Target, a glutathione peroxidase from Rheinheimera (possibly just one domain of it): MNDTVKNDTARPELPDRLSVNPRSKHYVAAIFEHDIGIKLNGKERFDVEEYCISEGWVKVAAAKALDRRGQPLLMTLKGTVEAFYR

Starting antibody Fv: VH: QVQLVQSGAEVKKPGASVKVSCKASGYTFTKHVMHWVRQAPGQGLEWMGYIDPENGETEYNQKFKDRVTMTRDTSTSTVYMELSSLRSEDTAVYYCARAEKDPLLIRYWGQGTLVTVSS VL: DVVMTQSPLSLPVTLGQPASISCRSSQSLLLIGVGQMLHWFQQRPGQSPRRLIYKASNRDSGVPDRFSGSGSGTDFTLKISRVEAEDVGVYYCSQGKRTPVTFGGGTKVEIK

This is the structural model for those sequences.
């Protein structure tokens, strides 16, 4: 059905919210096939595990904290979020 | 063309300090983080830390936190790594390595500097 | 810390035959905007490491196409489709998702 893969410009629209966690409803596997940038308050970040543009936040791993499943706890950094294809 | 040229080999006694330099060329020095990675003879690679040359901020591997200092001189496009209180197990080749725009995405390596710590 | 486990530690290969190196991480290496933060370095005898593959599957400029990387999450593979004499050396995987930056223990590739 999606036979536009040969066209490098045929990229999915970047969602308002995106997560790296495959259990999240905000996980979109097709997007991770592309080179994306994320800015928070105009400064590019390279450590983002989830973002939401409309609510204005990103989530990054807290240094040493783990949740009950042994995964890093995420901390929320507020600000103006931009997501873009490179 | 990116080049990272390191200072020459050093022989030190236990308890001394060593300062290794890494001169960068072929790119905008302040736009890329510089890492230091060491390799003991016959062993694997061990990350020591990095410095952001724009502002001088550092992050060190906790193993070296009390003994390592990284600095830079933007006027000469040079980073430095100083390791104090040397022990024989600090004998290693020390590499500087430049990241891409992503600060943890290492790409280019210097030629290495052998530091030998012996009595 | 993210633990990187490579296998095998030693890989004797007949010239012209394929080679495959496995790397596992103790955590997923995926980040938004950057992808799978798993990289492969080659260290020939007496030389500095050289990056071969970045972000799991991207071949660096000047790296022969007999080198390929694959994998996602925690499980990654470097393949050499036809080993040549100049491929002798130690291969390291590395993760760049979190500090401390960590490396696998290395795989020594030799021609038998």
């Amino acid at each position: 059905m999606n036979d536009t893969v040969k066209n490098d410009t045929a990229r999915p629209e970047l969602p308002d919210r995106l997560s790296v966690n495959p259990r999240s409803k905000h996980y979109v596997a097709a997007i991770f096939e592309h080179d994306i940038g994320i800015k928070l308050n105009g400064k590019e970040r390279f450590d983002v595990e989830e973002y939401c543009i409309s609510e204005g936040w990103v989530k990054v791993a807290a240094a040493k904290a783990l949740d009950r499943r042994g995964q890093p706890l995420l901390m929320t950094l507020k600000g103006t979020v931009e997501a873009f294809y490179r | 063309q990116v080049q990272l040229v390191q200072s020459g080999a050093e022989v030190k006694k236990p308890g001394a300090s060593v300062k290794v330099s890494c001169k960068a060329s072929g790119y905008t020095f302040t736009k890329h983080v510089m890492h230091w990675v060491r390799q003991a003879p016959g062993q694997g690679l061990e990350w020591m830390g990095y410095i952001d040359p724009e502002n001088g901020e550092t992050e060190y591997n906790q193993k070296f936190k009390d003994r390592v200092t990284m600095t830079r001189d933007t006027s000469t496009s040079t980073v430095y790594m100083e390791l104090s209180s040397l022990r024989s197990e600090d004998t290693a080749v020390y590499y500087c390595a430049r990241a891409e725009k992503d600060p943890l995405l290492i790409r280019y390596w210097g030629q290495g500097t052998l530091v030998t710590v012996s009595s | 810390d993210v633990v990187m486990t490579q296998s095998p530690l030693s890989l004797p290969v007949t010239l012209g035959q394929p080679a495959s190196i496995s790397c596992r991480s103790s955590q997923s290496l995926l980040l938004i905007g950057v992808g799978q933060m798993l990289h492969w370095f080659q260290q020939r005898p007496g030389q500095s490491p050289r990056r071969l593959i970045y972000k799991a599957s991207n071949r660096d400029s000047g790296v022969p196409d007999r080198f390929s990387g694959s994998g996602s999450g925690t499980d990654f593979t470097l393949k050499i489709s036809r080993v040549e004499a100049e491929d002798v050396g130690v291969y390291y995987c590395s993760q760049g998702k979190r500090t401390p930056v960590t490396f696998g223990g290395g795989t020594k590739v030799e021609i038998k």

The site combined a hydrophobic patch around target L18, V20, F32, I38 and Y51 with an acidic stretch running from E44 to E50, which included F46. Light-chain CDR-L1 supplied L30, L31, I32 and V34 to this surface, while light-chain K97 and R98 in CDR-L3 formed salt bridges with target E49. Heavy-chain K101, D102 and P103 in CDR-H3 gathered around target F46, and K101 also paired with target E44.

Numbering is sequential along each chain and follows no antibody scheme. All structures and binding effects here were computed, so none should be taken as a lab measurement. Each variant was built on the current lead and compared with it.

Light-chain L30F came back with a predicted verdict of destabilizing for binding. The leucine had rested against target V20 and F32, and with phenylalanine the model could no longer place the antibody reliably. Both side chains are hydrophobic, so the trouble may have been fitting a broad, rigid ring into that space.

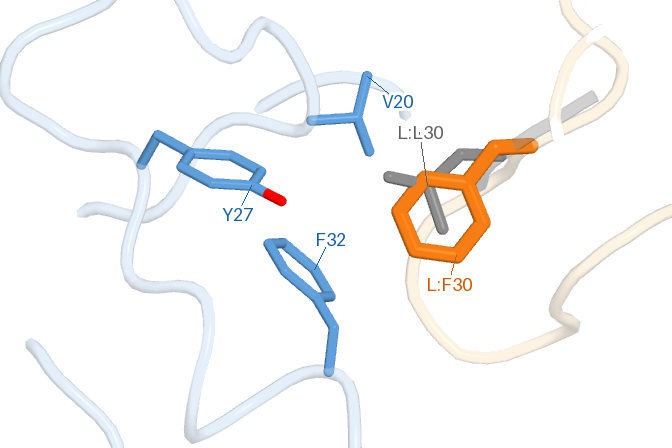
Light-chain L30F beside target V20, Y27 and F32, with the old side chain in gray, the new one in orange and target residues in blue. The close-ups each come from a single predicted structure, whose polar contacts are dashed; the description keeps to bonds found in a majority of the models.

According to the structural model, light-chain L30H decreased binding to the target. No dependable arrangement emerged to replace the leucine's contacts with target V20 and F32. Histidine is more polar than phenylalanine but also carries a flat ring, which suggested shape as the shared problem.

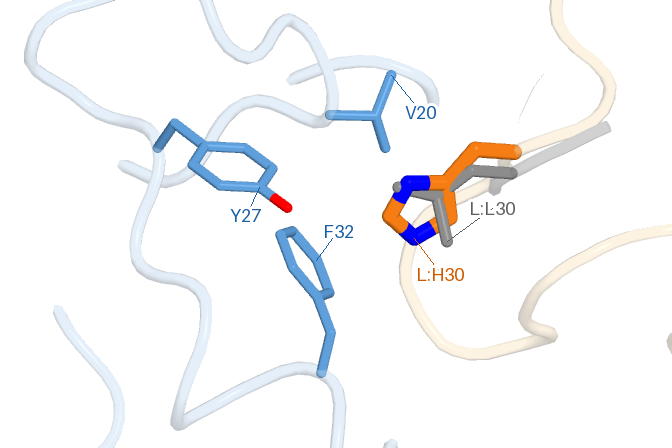
Light-chain L30H with target V20, Y27 and F32.

The light-chain I32Y variant probably bound less strongly, going by the prediction. The isoleucine had sat at the heart of the site, touching target L18, S19, V20, F32, I38 and V48 through Y51, with its backbone hydrogen-bonded to that of V48. Tyrosine left the docking uncertain, plausibly because it was too large for such an enclosed spot.

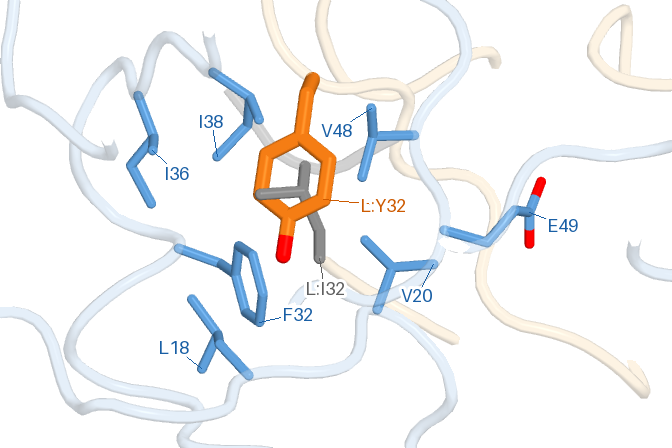
Light-chain I32Y among target L18, V20, F32, I38 and V48.

Given light-chain R98Q, the antibody was expected to bind about as well as before, and the lead stayed unchanged. Arginine had formed a salt bridge with target E49 and leaned on P72, whereas glutamine only grazed target A61. The salt bridge apparently added little net benefit, as can happen when water competes for both charges.

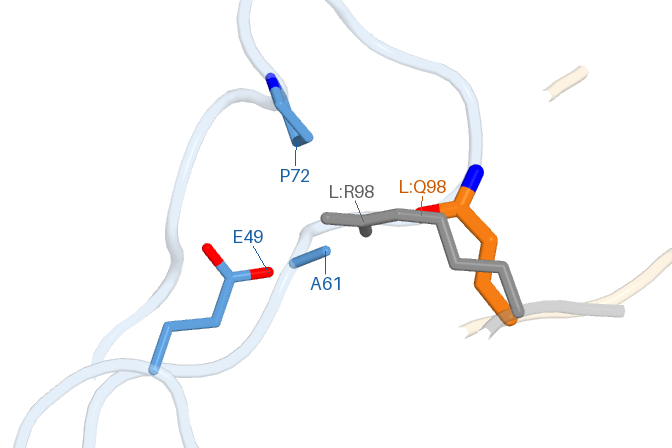
Light-chain R98Q near target E49, A61 and P72.

For light-chain I32A together with light-chain K97R, the computed binding outlook was negative. The model found no trustworthy placement for the complex. Alanine removed most of the side chain that had filled the hydrophobic patch, while arginine kept the charge that had paired with target E49 but changed its geometry. Lost packing seemed the likelier cause, though the pair could not be separated.

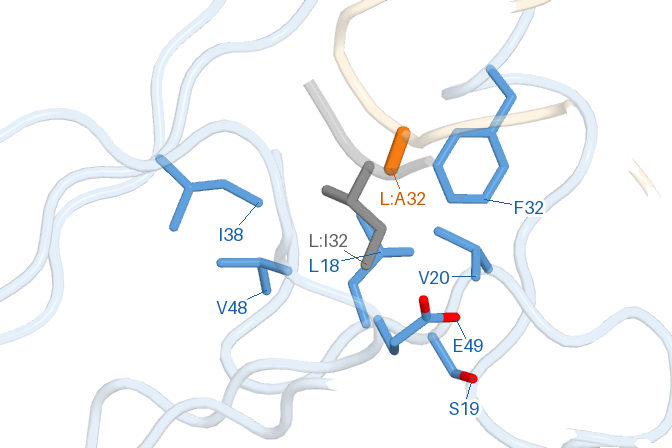
Light-chain I32A with target L18, V20, F32, I38 and V48.

Combining light-chain L30I and I32V seemed to make little difference to predicted binding, and neither was kept. Isoleucine at 30 still met target V20 and F32. Valine at 32 no longer reached target L18, S19 or E50, but held the remaining contacts and the backbone hydrogen bond to V48. Branched aliphatic side chains appeared to preserve what mattered at both positions.

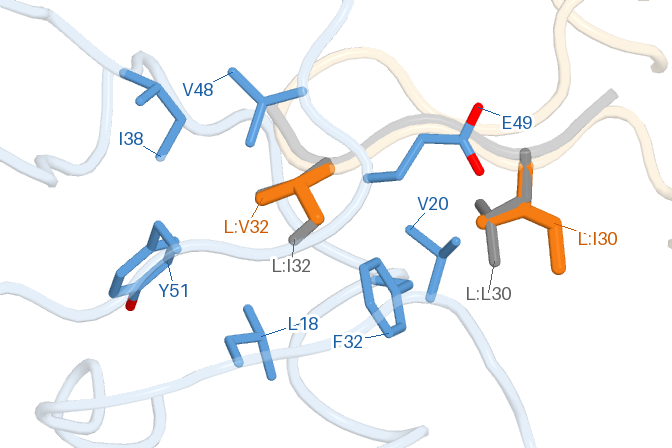
Light-chain L30I and I32V against target V20, F32, I38, V48 and Y51.

Heavy-chain R107K was judged roughly neutral for binding in the model and was not adopted. Neither arginine nor lysine at this CDR-H3 position engaged the target consistently, so exchanging one positive side chain for another had little to disturb.

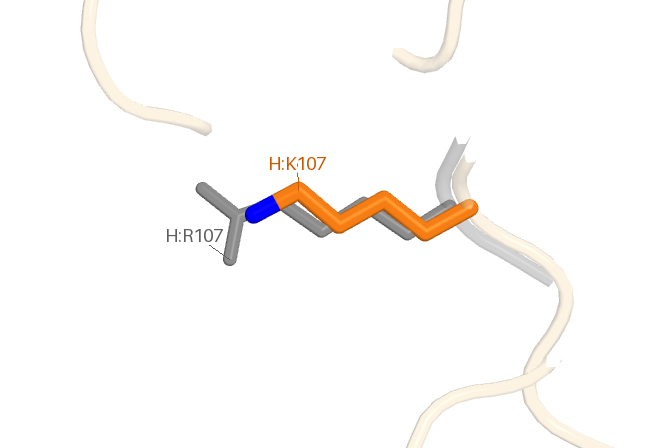
Heavy-chain R107K, with no target residue near enough to draw.

In the structural model, light-chain L31F plus K97S reduced binding. Leucine had lain against target D47 and E49, and lysine had paired with E49, but the double mutant had no well-defined binding mode. Either the bulkier ring or the missing positive charge could have upset the fit along this acidic stretch.

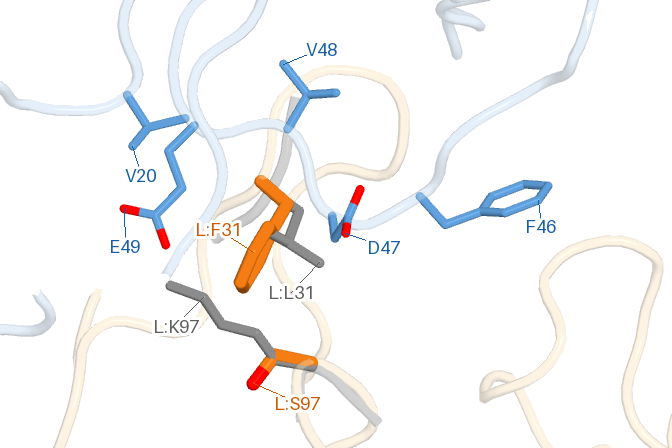
Light-chain L31F and K97S near target F46, D47, V48 and E49.

The light-chain I32D variant was predicted to bind more weakly. The isoleucine's extensive packing gave way to a complex the model could not settle on. Aspartate would have had to shed water to enter the hydrophobic patch, and its charge would have sat close to target E49 and E50. Both effects probably worked against it.

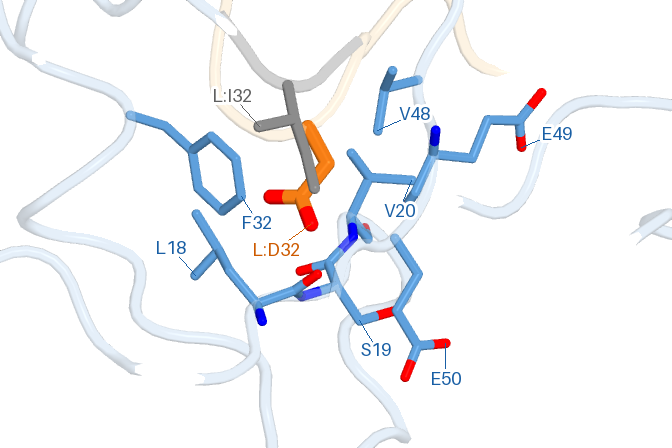
Light-chain I32D, laid onto the earlier design's pose, with target L18, V20, F32, E49 and E50.

With light-chain R98L, the antibody looked likely to bind much as before in the model, so the lead held. Like glutamine, leucine gave up the contacts with target E49 and P72 and just brushed A61. A polar and a hydrophobic replacement had now both been tolerated, suggesting that this position carried little of the interface.

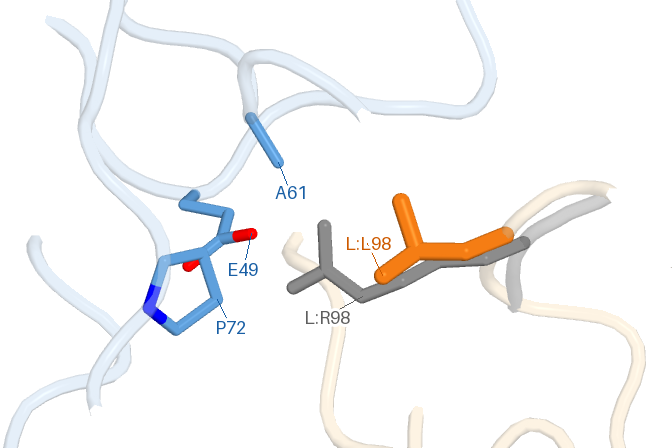
Light-chain R98L near target E49, A61 and P72.

The predicted outlook for heavy-chain D102T with light-chain L30N was about neutral, and the pair was not carried forward. Threonine touched target F46 as aspartate had, while asparagine kept the contact with target V20 and lost the one with F32. Unless the mutations offset each other, light-chain position 30 could accept a compact polar residue, which fitted the idea that the earlier rings had been the wrong shape.

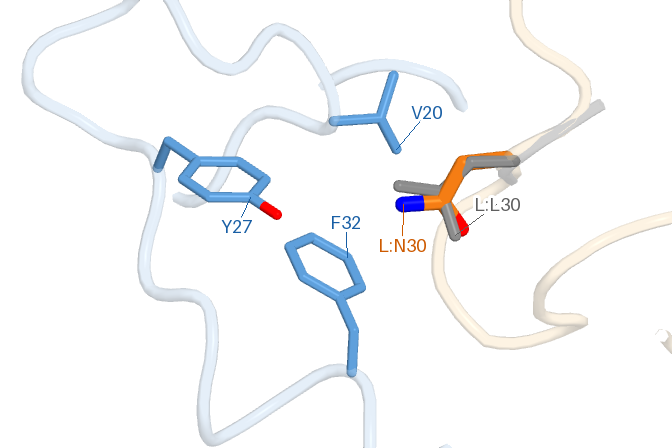
Light-chain L30N beside target V20, Y27 and F32.

Heavy-chain D102Y seemed to do next to nothing for computed binding, and the lead stayed put. Tyrosine still lay against target F46, but heavy-chain K101 and P103 lost their contacts with that ring, and K101 also lost its salt bridge to target E44. The larger side chain may simply have traded its neighbours' interactions for its own.

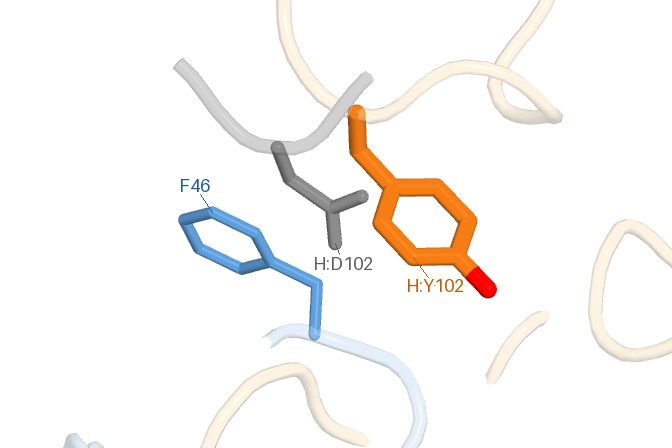
Light and heavy chain design with heavy-chain D102Y shown next to target F46.

The model's verdict on light-chain L31Y with K97L was that the pair destabilized binding. Where the original residues had met target D47 and E49, no reliable interface was found. This again coupled an aromatic at 31 with loss of the charge at 97, so it remained unclear which mattered more.

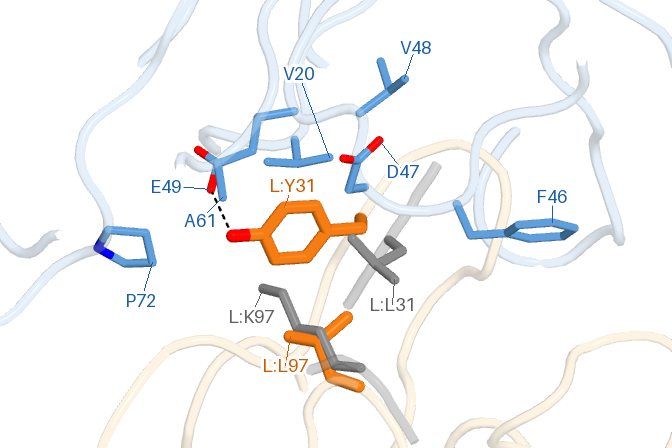
Light-chain L31Y and K97L with target D47, E49, A61 and P72.

According to the model, heavy-chain E59L together with L105T increased binding, and this variant became the current lead. Neither position, in CDR-H2 and CDR-H3 respectively, had a persistent contact with the target before or after, so the contacts did not explain the gain. Removing a negative charge might have helped against an acidic site, or the loops might have shifted, but neither mutation was tried alone.

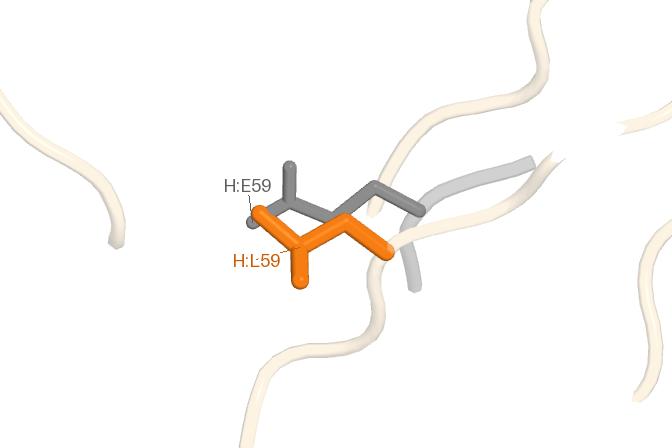
Heavy-chain E59L, with no target residue within drawing range.

The light-chain M37Q variant probably bound more strongly, by the model's estimate, and it took over as the current lead with both heavy-chain mutations retained. Neither methionine nor glutamine made lasting contact with the target. Because the position lay in CDR-L1, an indirect effect on that loop's shape was possible, though the contacts offered no explanation.

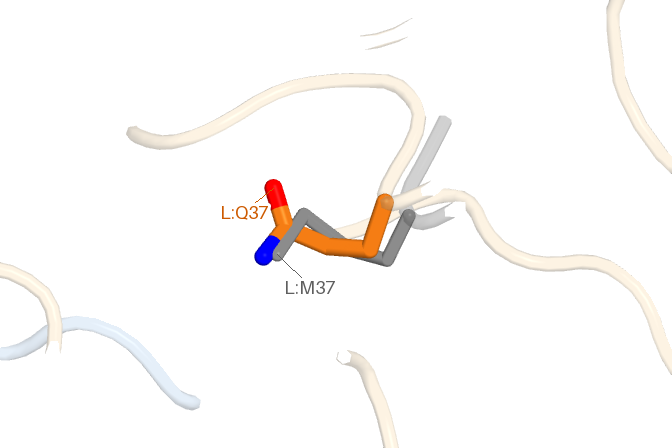
Light-chain M37Q, with no target residue close enough to show.

Given heavy-chain K101G and light-chain I32A, the antibody was expected to bind far worse. The lysine had paired with target E44 and touched F46, and the isoleucine had filled the hydrophobic patch. With both side chains cut back, the model could not locate the complex with any certainty. Both variants containing light-chain I32A had now fared poorly, but each included a second mutation that could share the blame.

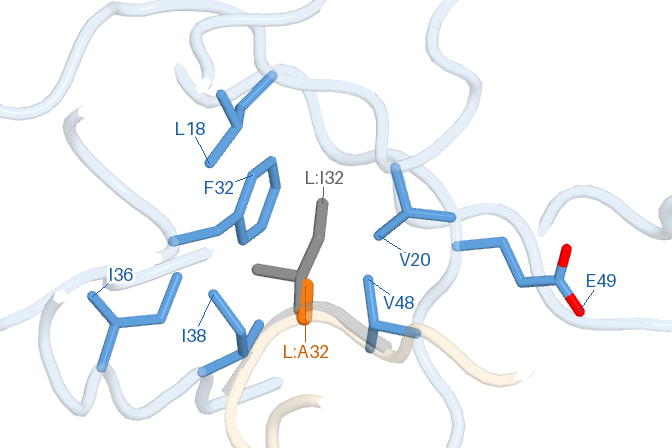
Light-chain I32A among target L18, V20, F32, I36, I38 and V48.

For light-chain I32P, the computed outlook was strongly negative. The isoleucine's packing and its backbone hydrogen bond to target V48 were replaced by no convincing binding mode. Proline lacks an amide hydrogen and restricts the backbone, so it may have disrupted the main-chain pairing as well as filling the patch poorly.

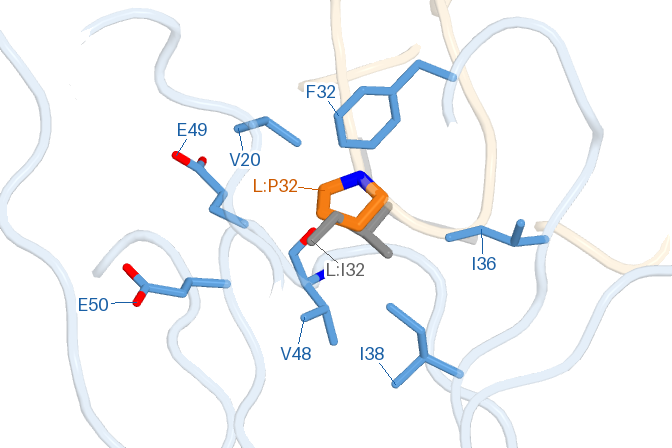
Light-chain I32P with target V20, F32, I38, V48 and E49.

Light-chain V34G seemed to help predicted binding greatly and became the current lead. Valine had rested against target F46, whereas glycine formed a backbone-to-backbone hydrogen bond with it. Neighbouring light-chain G33 gained a similar bond to target I36. Heavy-chain P103 lost contact with target F46, and light-chain I32 with target E49. Glycine's small size and flexibility likely let the loop settle closer and pair with the target's main chain, outweighing the lost packing.

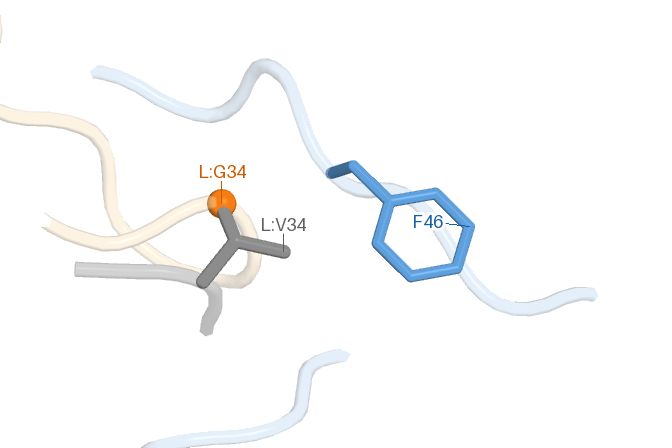
Light-chain V34G beside target F46.

The best design overall carried heavy-chain E59L and L105T with light-chain M37Q and V34G. It was predicted to bind far better than the starting antibody, and its interface was modelled with confidence.

Final sequence: VH: QVQLVQSGAEVKKPGASVKVSCKASGYTFTKHVMHWVRQAPGQGLEWMGYIDPENGETLYNQKFKDRVTMTRDTSTSTVYMELSSLRSEDTAVYYCARAEKDPLTIRYWGQGTLVTVSS VL: DVVMTQSPLSLPVTLGQPASISCRSSQSLLLIGGGQQLHWFQQRPGQSPRRLIYKASNRDSGVPDRFSGSGSGTDFTLKISRVEAEDVGVYYCSQGKRTPVTFGGGTKVEIK

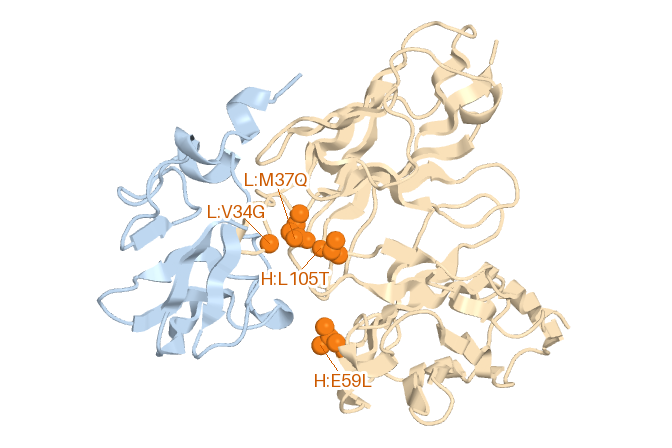
The whole final complex, with the target in pale blue, the antibody in pale orange and side chains that differ from the start as orange spheres.

For this target, the predictions favored an interface carried by CDR-L1. Light-chain position 32 needed a branched hydrophobic side chain, isoleucine or apparently valine, in the patch around target V20, F32, I38 and Y51, with its backbone bonded to target V48. Tyrosine, aspartate and proline were disfavored there, and alanine was suspect. Glycine was preferred at light-chain 34, where it and G33 bonded to the backbones of target F46 and I36, with G33 also hydrogen-bonding to target R86. Light-chain 30 suited leucine and tolerated isoleucine or asparagine in paired mutations, but rings were best avoided.

Keeping light-chain L31 and K97 and heavy-chain K101 was the cautious choice, since every variant altering them was predicted to bind worse. None was changed alone, however, and neither lysine's salt bridge appeared in the final interface. Light-chain R98 and heavy-chain D102 tolerated quite different side chains despite touching the target. Away from direct contact, the models favored light-chain Q37 and the heavy-chain L59 and T105 pair. Above all, they favored a snug aliphatic anchor followed by a glycine-rich stretch that could lie against the target's backbone.